User: The target is a DUF3870 domain-containing protein from Bacillota: MFADNTIYIVGNAKSQQNNPITHHYGQFFIGFVVERETGRIVACGSSATVPTTAEFIGSLFAGKSMQDEFELMRQHVEARYFGSSQKAILVAYKDAQKKFFRIMNGMPLDLND
The starting design is a 75-residue minibinder: NEKEKIIKKIINTIKMMRQLIKTYIAATAEFAAAYASGSGSSSELEEDIEYISSTLDDIKEFGKDLAKLLKELAQ

Here is the predicted structure of the unmutated complex.
């Protein structure tokens, strides 16, 4: 059970913008449970279907935060994850960081895109 | 107080923009090097371009957020 001070943020890998009807290749997302005030990542799960892959992706973010420098997270992921979804993982994290910063600033989110 | 809250939001926005700009520069430099050396498939290069473009779009969005916050602070 997650504590009352946590929120759930879904980071999505970007889909192609100019033809969404004909292309949905590689839709990937990571759900992050984070502490509302600090962005500390308490847990995360991804859309990866292989259990070992999903577990390893979750382990990359253990002890990390939405407020960490993206470049350091990029280096961390690139050093340890050697699969075709490597960039998708990074895009999903960057998207979640953006959403977290907008939440901290009281800015609107588009939950349907 | 309200002005302190707005200033905190401005600082947070600048912090995120700095990270995105750093990412944009690094990704662009890596793309240019890969392109010049002839490494990478056409699909990998297209993914890199999309990544760079989406990062630039995010920088633009936070820039609009910053402009709004600066107007609020001036009031």
């Amino acid at each position: 059970m997650f504590a009352d001070n946590t929120i759930y943020i879904v980071g999505n890998a970007k889909s192609q913008q100019n033809n969404p009807i004909t292309h949905h290749y590689g839709q990937f997302f990571i759900g992050f449970v984070v502490e509302r005030e600090t962005g500390r990542i308490v847990a995360c799960g991804s859309s990866a279907t292989v259990p070992t892959t999903a577990e390893f992706i979750g382990s990359l973010f253990a002890g990390k935060s939405m407020q960490d420098e993206f470049e350091l997270m990029r280096q961390h992921v690139e050093a340890r994850y050697f699969g075709s979804s490597q960039k998708a993982i990074l895009v999903a994290y960057k998207d979640a960081q953006k959403k977290f910063f907008r939440i901290m600033n009281g800015m609107p989110l588009d939950l349907n895109d | 107080n309200e002005k302190e809250k707005i200033i905190k939001k401005i600082i947070n926005t600048i912090k995120m923009m700095r990270q995105l700009i750093k990412t944009y520069i690094a990704a662009t430099a890596e793309f240019a090097a890969a392109y010049a050396s002839g490494s990478g498939s056409s699909s990998e290069l297209e993914e890199d371009i999309e990544y760079i473009s989406s990062t630039l779009d995010d920088i633009k969005e936070f820039g609009k957020d910053l402009a709004k916050l600066l107007k609020e602070l001036a009031q």
Where do they meet?

Advisor: Every structure and binding effect here is predicted by computation, not measured in a laboratory. The site is mostly helical, with hydrophobic target residues such as F70, V91 and F101 among the basic R74, K87, K94, K98 and R102, and loop residues such as H24, E69 and M107 at the edges. The binder's first helix runs from target N105 past F101 to E69. Its second lays Y51 and F62 on the hydrophobic patches and pairs D48, D58 and D65 with positive charges. Each round is compared with the parent, the best design so far.

User: Would swapping the starting design for the S53->L variant improve predicted binding?

Advisor: No, it's a lateral change. Neither serine nor leucine at this spot on the second helix keeps hold of the target, so the added hydrophobic surface seems to go unused. S53 stays.

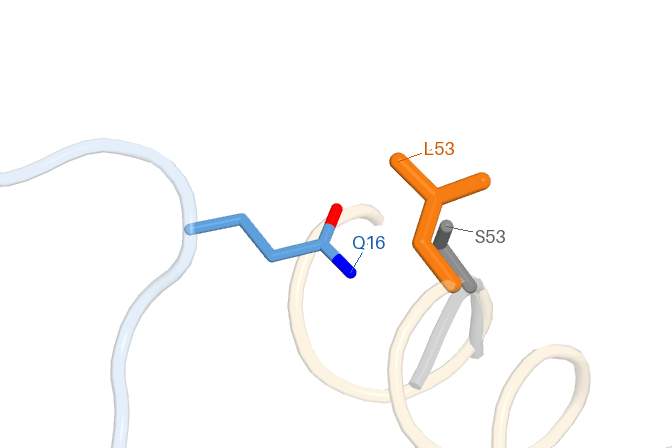
S53->L near target Q16, with the old side chain gray, the new one orange and target residues blue. Here and below, any dashes link polar atoms that lie close in one sampled model; some don't hold up in repeat predictions, and the text doesn't count them.

User: Is N12->R likely to make the binder stickier?

Advisor: Yes, likely stickier. On the first helix, N12 rests against target M104 and hydrogen-bonds to N105. Arginine does both and also reaches target F101, probably because its long stem can lie along the ring. Elsewhere, binder K9 loses a backbone hydrogen bond to target N105, while binder E61 gains a salt bridge to R102. R12 joins the parent.

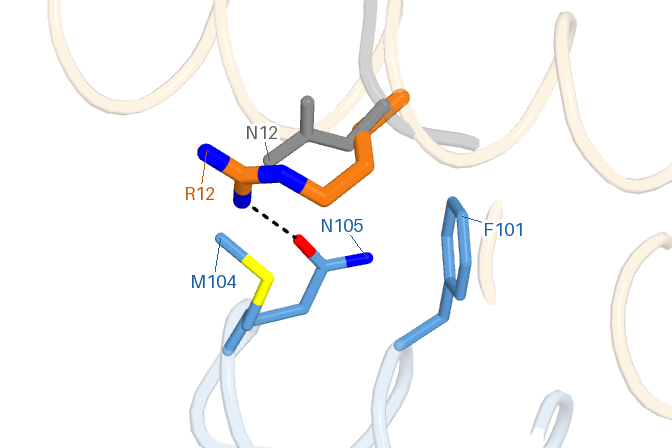
N12->R with target F101, M104 and N105.

User: What do K22->N, E47->I and D65->L together do to the predicted strength of the complex?

Advisor: They weaken it greatly. In the parent, K22 forms a salt bridge with target E69, D65 forms one with R102, and E47 grazes H24, Y25 and K87. The variant has no reliable placement on the target, so its contacts can't be read. Losing those charge pairs may matter, but no single mutation can be blamed, and none is kept.

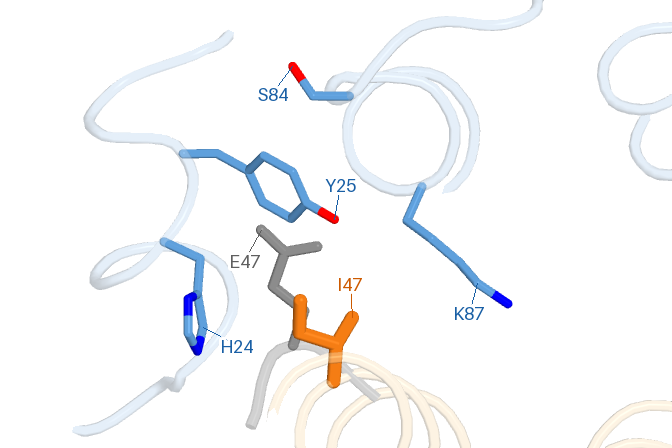
E47->I with target H24, Y25, S84 and K87.

User: So if I introduce M16->F, does predicted binding go down?

Advisor: No, it goes up. Methionine on the first helix lies against target Q97 and F101, and phenylalanine adds K98. A broad, rigid ring plausibly fits better between the target's aromatic ring and the lysine's hydrocarbon stem. F16 is carried forward.

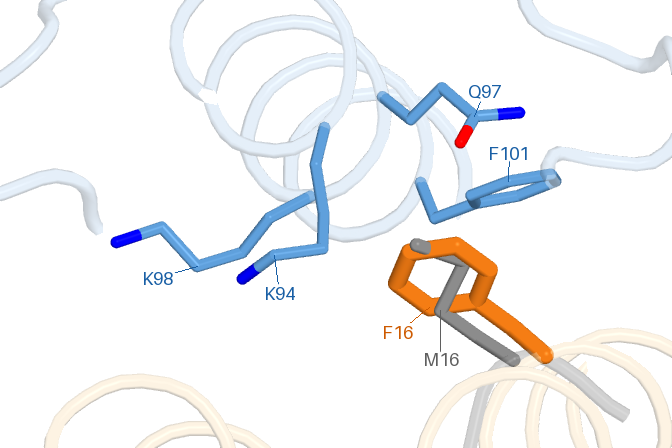
M16->F with target K94, Q97, K98 and F101.

User: If S54->N went into the binder, would the modelled complex be more or less stable?

Advisor: About equally stable. Serine on the second helix only brushes target K94, and asparagine finds no lasting partner here. The parent keeps S54.

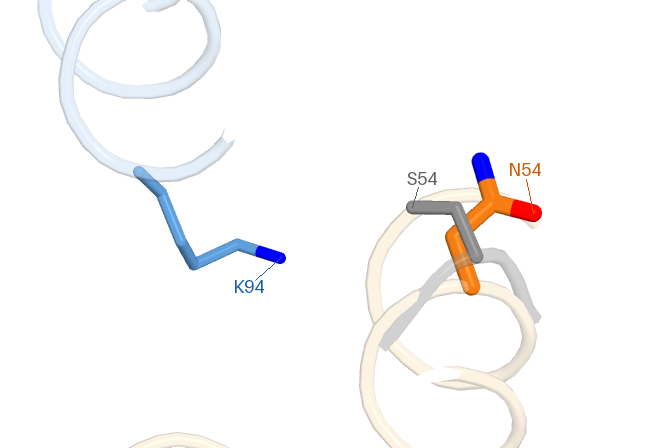
S54->N beside target K94.

User: Say whether R12->V raises predicted binding.

Advisor: It doesn't; it lowers it. Valine still touches target F101 and M104 but cannot make arginine's hydrogen bond to N105. It is also short and branched next to the backbone, which suits helices poorly, so the lost bond need not be the cause. R12 stays.

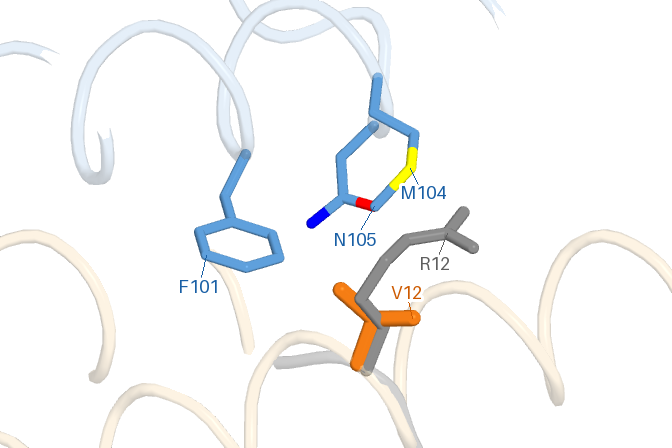
R12->V with target F101, M104 and N105.

User: Would trading the parent for the D65->I variant improve predicted binding?

Advisor: No, it's a large setback. On the second helix, isoleucine keeps aspartate's contact with target M107 but forfeits the salt bridge to R102. The first helix's contacts change too: binder T13 and Q19 lose hydrogen bonds to target N105 and the F70 backbone, and L20 leaves K94. This parent seems to tolerate that rearrangement badly, and it keeps D65.

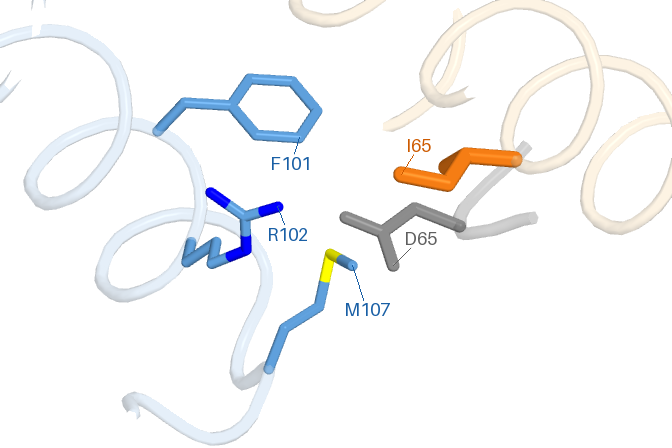
D65->I with target F101, R102 and M107.

User: Are R12->K, T13->Y and E47->D together likely to make the binder stickier?

Advisor: No, likely far less sticky. Lysine retains target F101 but loses arginine's hold on M104 and N105. Tyrosine replaces threonine's hydrogen bond to N105 with packing against F101, N105 and M107. At 47, contacts with target Q16 and K87 give way to a backbone hydrogen bond with Y25. Weaker anchoring at N105 may contribute, but the effects can't be separated. All three are dropped.

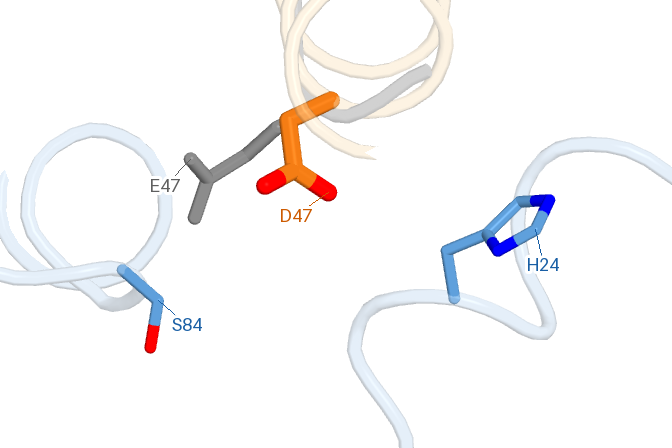
E47->D near target H24 and S84, with the old binder laid onto the new pose.

User: What does D65->E do to the predicted strength of the complex?

Advisor: It weakens it. Glutamate has the same charge and still touches target M107, yet the salt bridge to R102 disappears, and binder E61 and F62 shift their packing from R102 to M107. In this parent, aspartate's shorter reach seems to matter as well as its charge, and D65 remains.

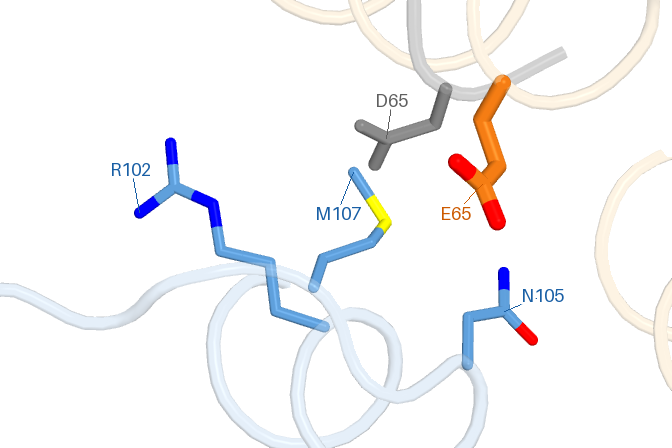
D65->E with target R102, N105 and M107.

User: If I introduce R12->N, E30->Q and E47->D, does predicted binding go down?

Advisor: Yes, it drops sharply. Asparagine holds target F101 and N105 but lets go of M104. Q30 skims target R74 and E78, where E30 has no stable contact in this parent, and D47 loses target Q16 and K87. Undoing the helpful N12->R plausibly explains some of the fall, though the shares are unknown. The parent is unchanged.

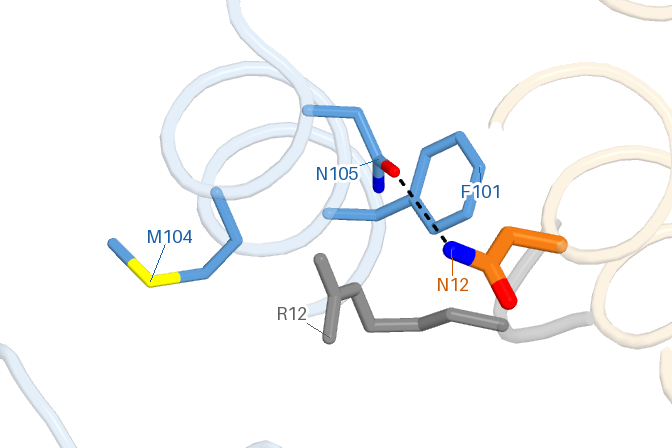
R12->N with target F101, M104 and N105.

User: With L69->N, would the modelled complex be more or less stable?

Advisor: Much less stable. Leucine, near the end of the second helix, sits against target M107. Asparagine loses that contact, and the salt bridge from binder D65 to target R102 goes too. A small polar group is probably a poor partner for methionine and may also loosen the helix. L69 stays.

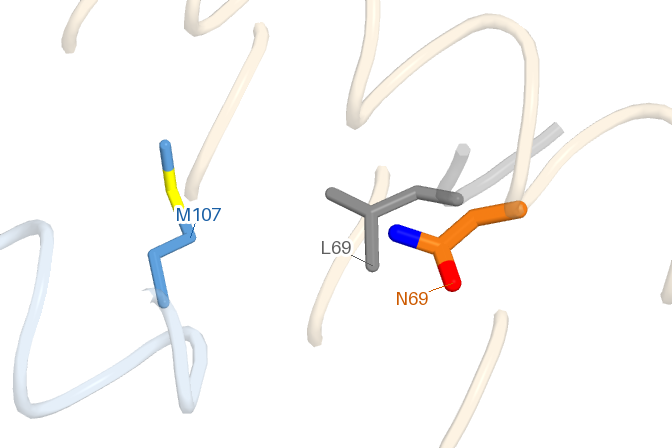
L69->N beside target M107.

User: Say whether E50->M, Y51->F and S54->N together raise predicted binding.

Advisor: They do. In the parent, Y51 lies on target V91 and K94; phenylalanine adds F70 and K87, perhaps settling more easily without the hydroxyl. N54 now hydrogen-bonds to target K94, which serine only brushes, while M50, like the glutamate it replaces, hardly meets target Q16. S54->N alone makes no predicted difference, so the gain appears to need at least one of the others, but neither is isolated. All three enter the parent.

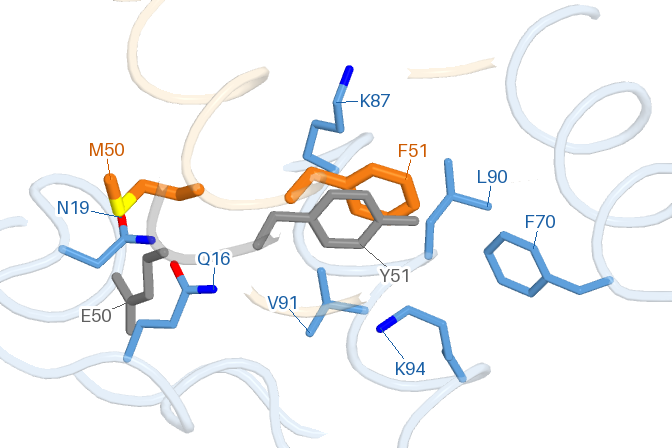
Y51->F and E50->M with target Q16, N19, F70, K87, L90, V91 and K94.

User: Would the T13->V variant be a predicted improvement on the parent?

Advisor: No, it's a sideways move. Threonine's hydrogen bond to target N105 is exchanged for valine's packing on F101 and M107, while binder R12 slips off M104 and L69 off M107. Gains and losses seem to cancel, and T13 remains.

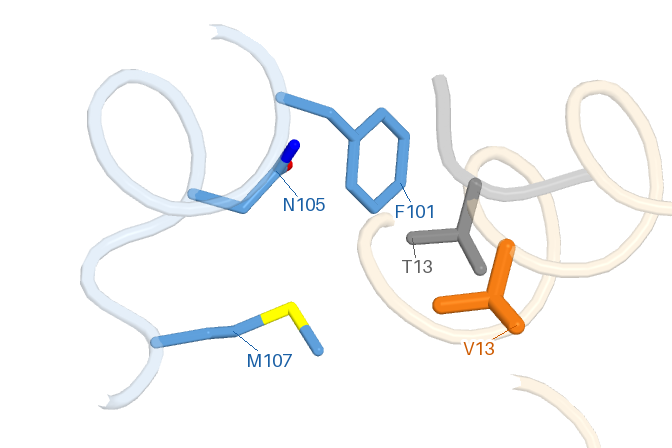
T13->V with target F101, N105 and M107.

User: Is D65->I likely to make the current parent stickier?

Advisor: Yes, likely stickier, although the same mutation is a large predicted setback in the earlier parent. Again isoleucine keeps target M107 and gives up the R102 salt bridge, and again binder T13 and Q19 lose hydrogen bonds. This time, though, binder F51 gains target R74 and L90, and E47 hydrogen-bonds to H24. The two parents differ only at 50, 51 and 54, so those residues may let the second helix settle favorably once the bridge is gone. The local contacts at 65 don't explain the reversal. I65 is carried forward.

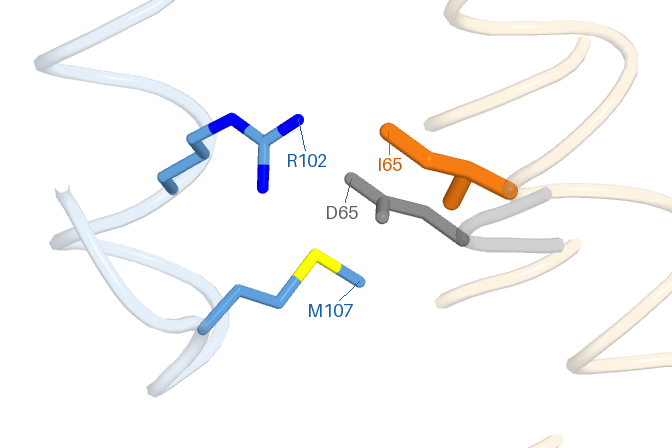
D65->I with target R102 and M107.

User: What do E46->D, F51->W and T55->R do to the predicted strength of the complex?

Advisor: They weaken it severely. Neither acid at 46 engages the target. Tryptophan keeps target F70 and V91 and picks up K94, but loses phenylalanine's contacts with R74, K87 and L90. Arginine gives up threonine's hydrogen bond to K94 and brings a positive charge close to target K98. An oversized ring and charge repulsion are both plausible causes, with neither tested alone. None is kept.

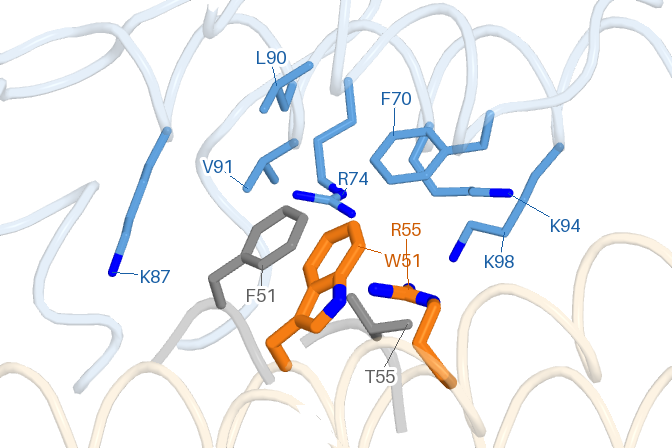
F51->W and T55->R with target F70, R74, K87, L90, V91, K94 and K98.

User: So if I introduce E47->D alone, does predicted binding go down?

Advisor: No, it holds steady. Both acids hydrogen-bond to target H24, and aspartate packs against K87 where glutamate packs against H24. Either length seems to serve at this edge of the site in this parent, which keeps E47.

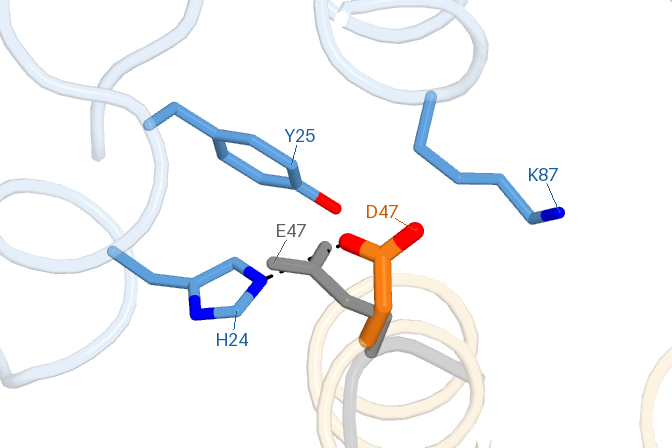
E47->D with target H24, Y25 and K87.

User: If T55->Y went in, would the modelled complex be more or less stable?

Advisor: Less stable. Tyrosine replaces threonine's hydrogen bond to target K94 with packing on F70 and K94. Meanwhile binder F51 loses F70, and D58 no longer packs on K94. The big ring appears to take space from its neighbors, so T55 stays.

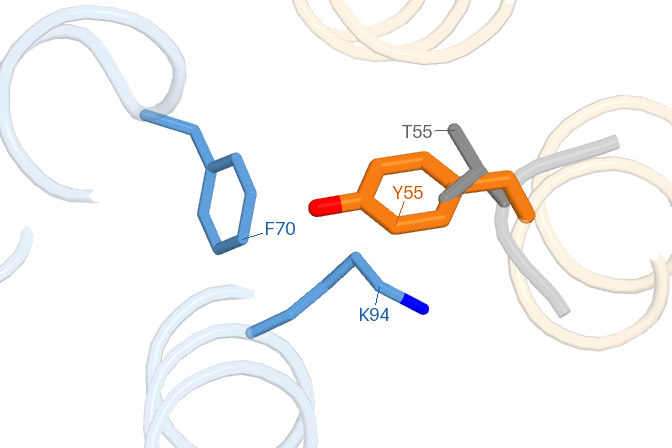
T55->Y with target F70 and K94.

User: Say whether R12->L raises predicted binding.

Advisor: It doesn't; predicted binding is flat. Leucine keeps target F101 and loses the hydrogen bond to N105, so that bond looks dispensable in this parent. Leucine and arginine both reach farther than valine and favor helices more than valine or asparagine, which may be what counts, though those comparisons involve different parents. R12 is retained.

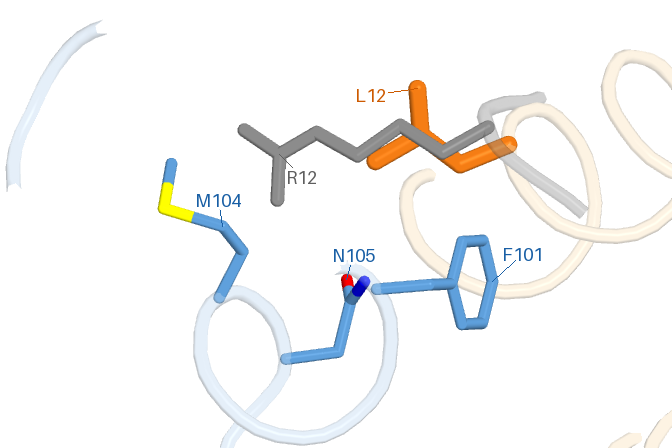
R12->L with target F101, M104 and N105.

User: Would swapping the parent for the D57->W variant improve predicted binding?

Advisor: No, it comes out about level. Aspartate has no lasting target contact, whereas tryptophan reaches the target's Q16, N18 and N19, and binder N54 gains hydrogen bonds to that Q16. The added contacts don't explain the flat result, though burying polar groups may cost as much as it returns. D57 stays.

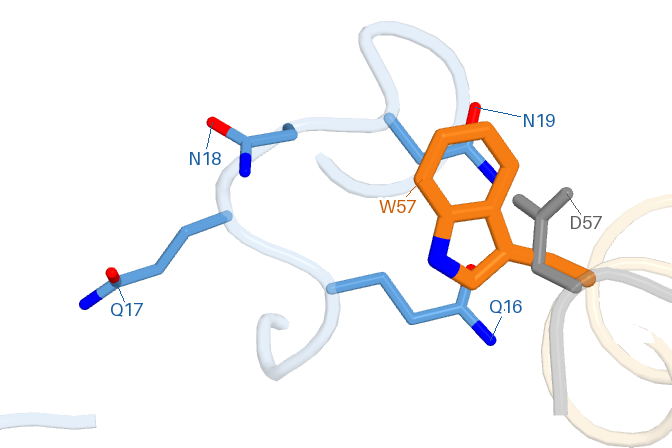
D57->W with target Q16, Q17, N18 and N19.

User: Which design is best overall, and what does this target want?

Advisor: The best carries N12->R, M16->F, E50->M, Y51->F, S54->N and D65->I. It is predicted to bind far better than the start, with a confidently modelled interface.
Its sequence is: NEKEKIIKKIIRTIKFMRQLIKTYIAATAEFAAAYASGSGSSSELEEDIMFISNTLDDIKEFGKILAKLLKELAQ

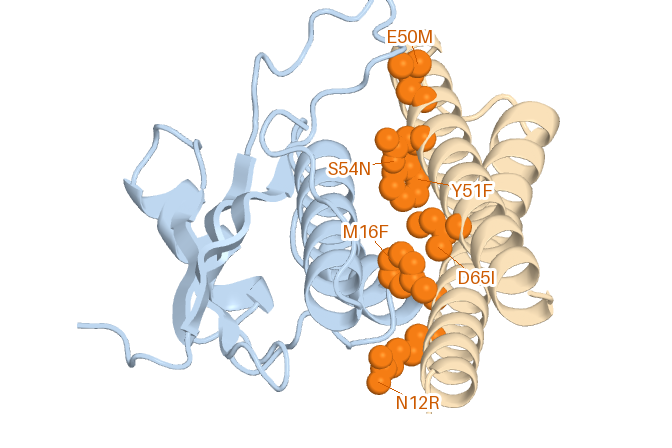
The whole final complex, with the target pale blue, the binder pale orange and side chains that differ from the start as orange spheres.

The predictions favor hydrophobic anchors of the right size. Around target Q97, K98 and F101, that means phenylalanine at binder 16, alongside F62, and a long, helix-friendly arginine or leucine at 12. Target M107 is best served by keeping leucine at binder 69. Binder F51 fills the patch of target F70, R74, K87, L90 and V91, though its benefit is seen only with M50 and N54. Isoleucine at 65 is favored with that trio in place, and aspartate without it.

Around these anchors, the favored design answers the target's charges: binder E30 pairs with R74, D48 with K87, D58 with K94 and K98, E61 with K98 and R102, and K22 with E69, though these pairs are not tested singly. Small polar side chains at binder 54 and 55 hydrogen-bond to target K94.

The predictions argue against valine at 12, asparagine at 69, glutamate at 65 and bulk at 55, and less certainly against tryptophan at 51 or a positive charge near target K98. Extra hydrophobic surface at 53 or 57 brings no predicted gain.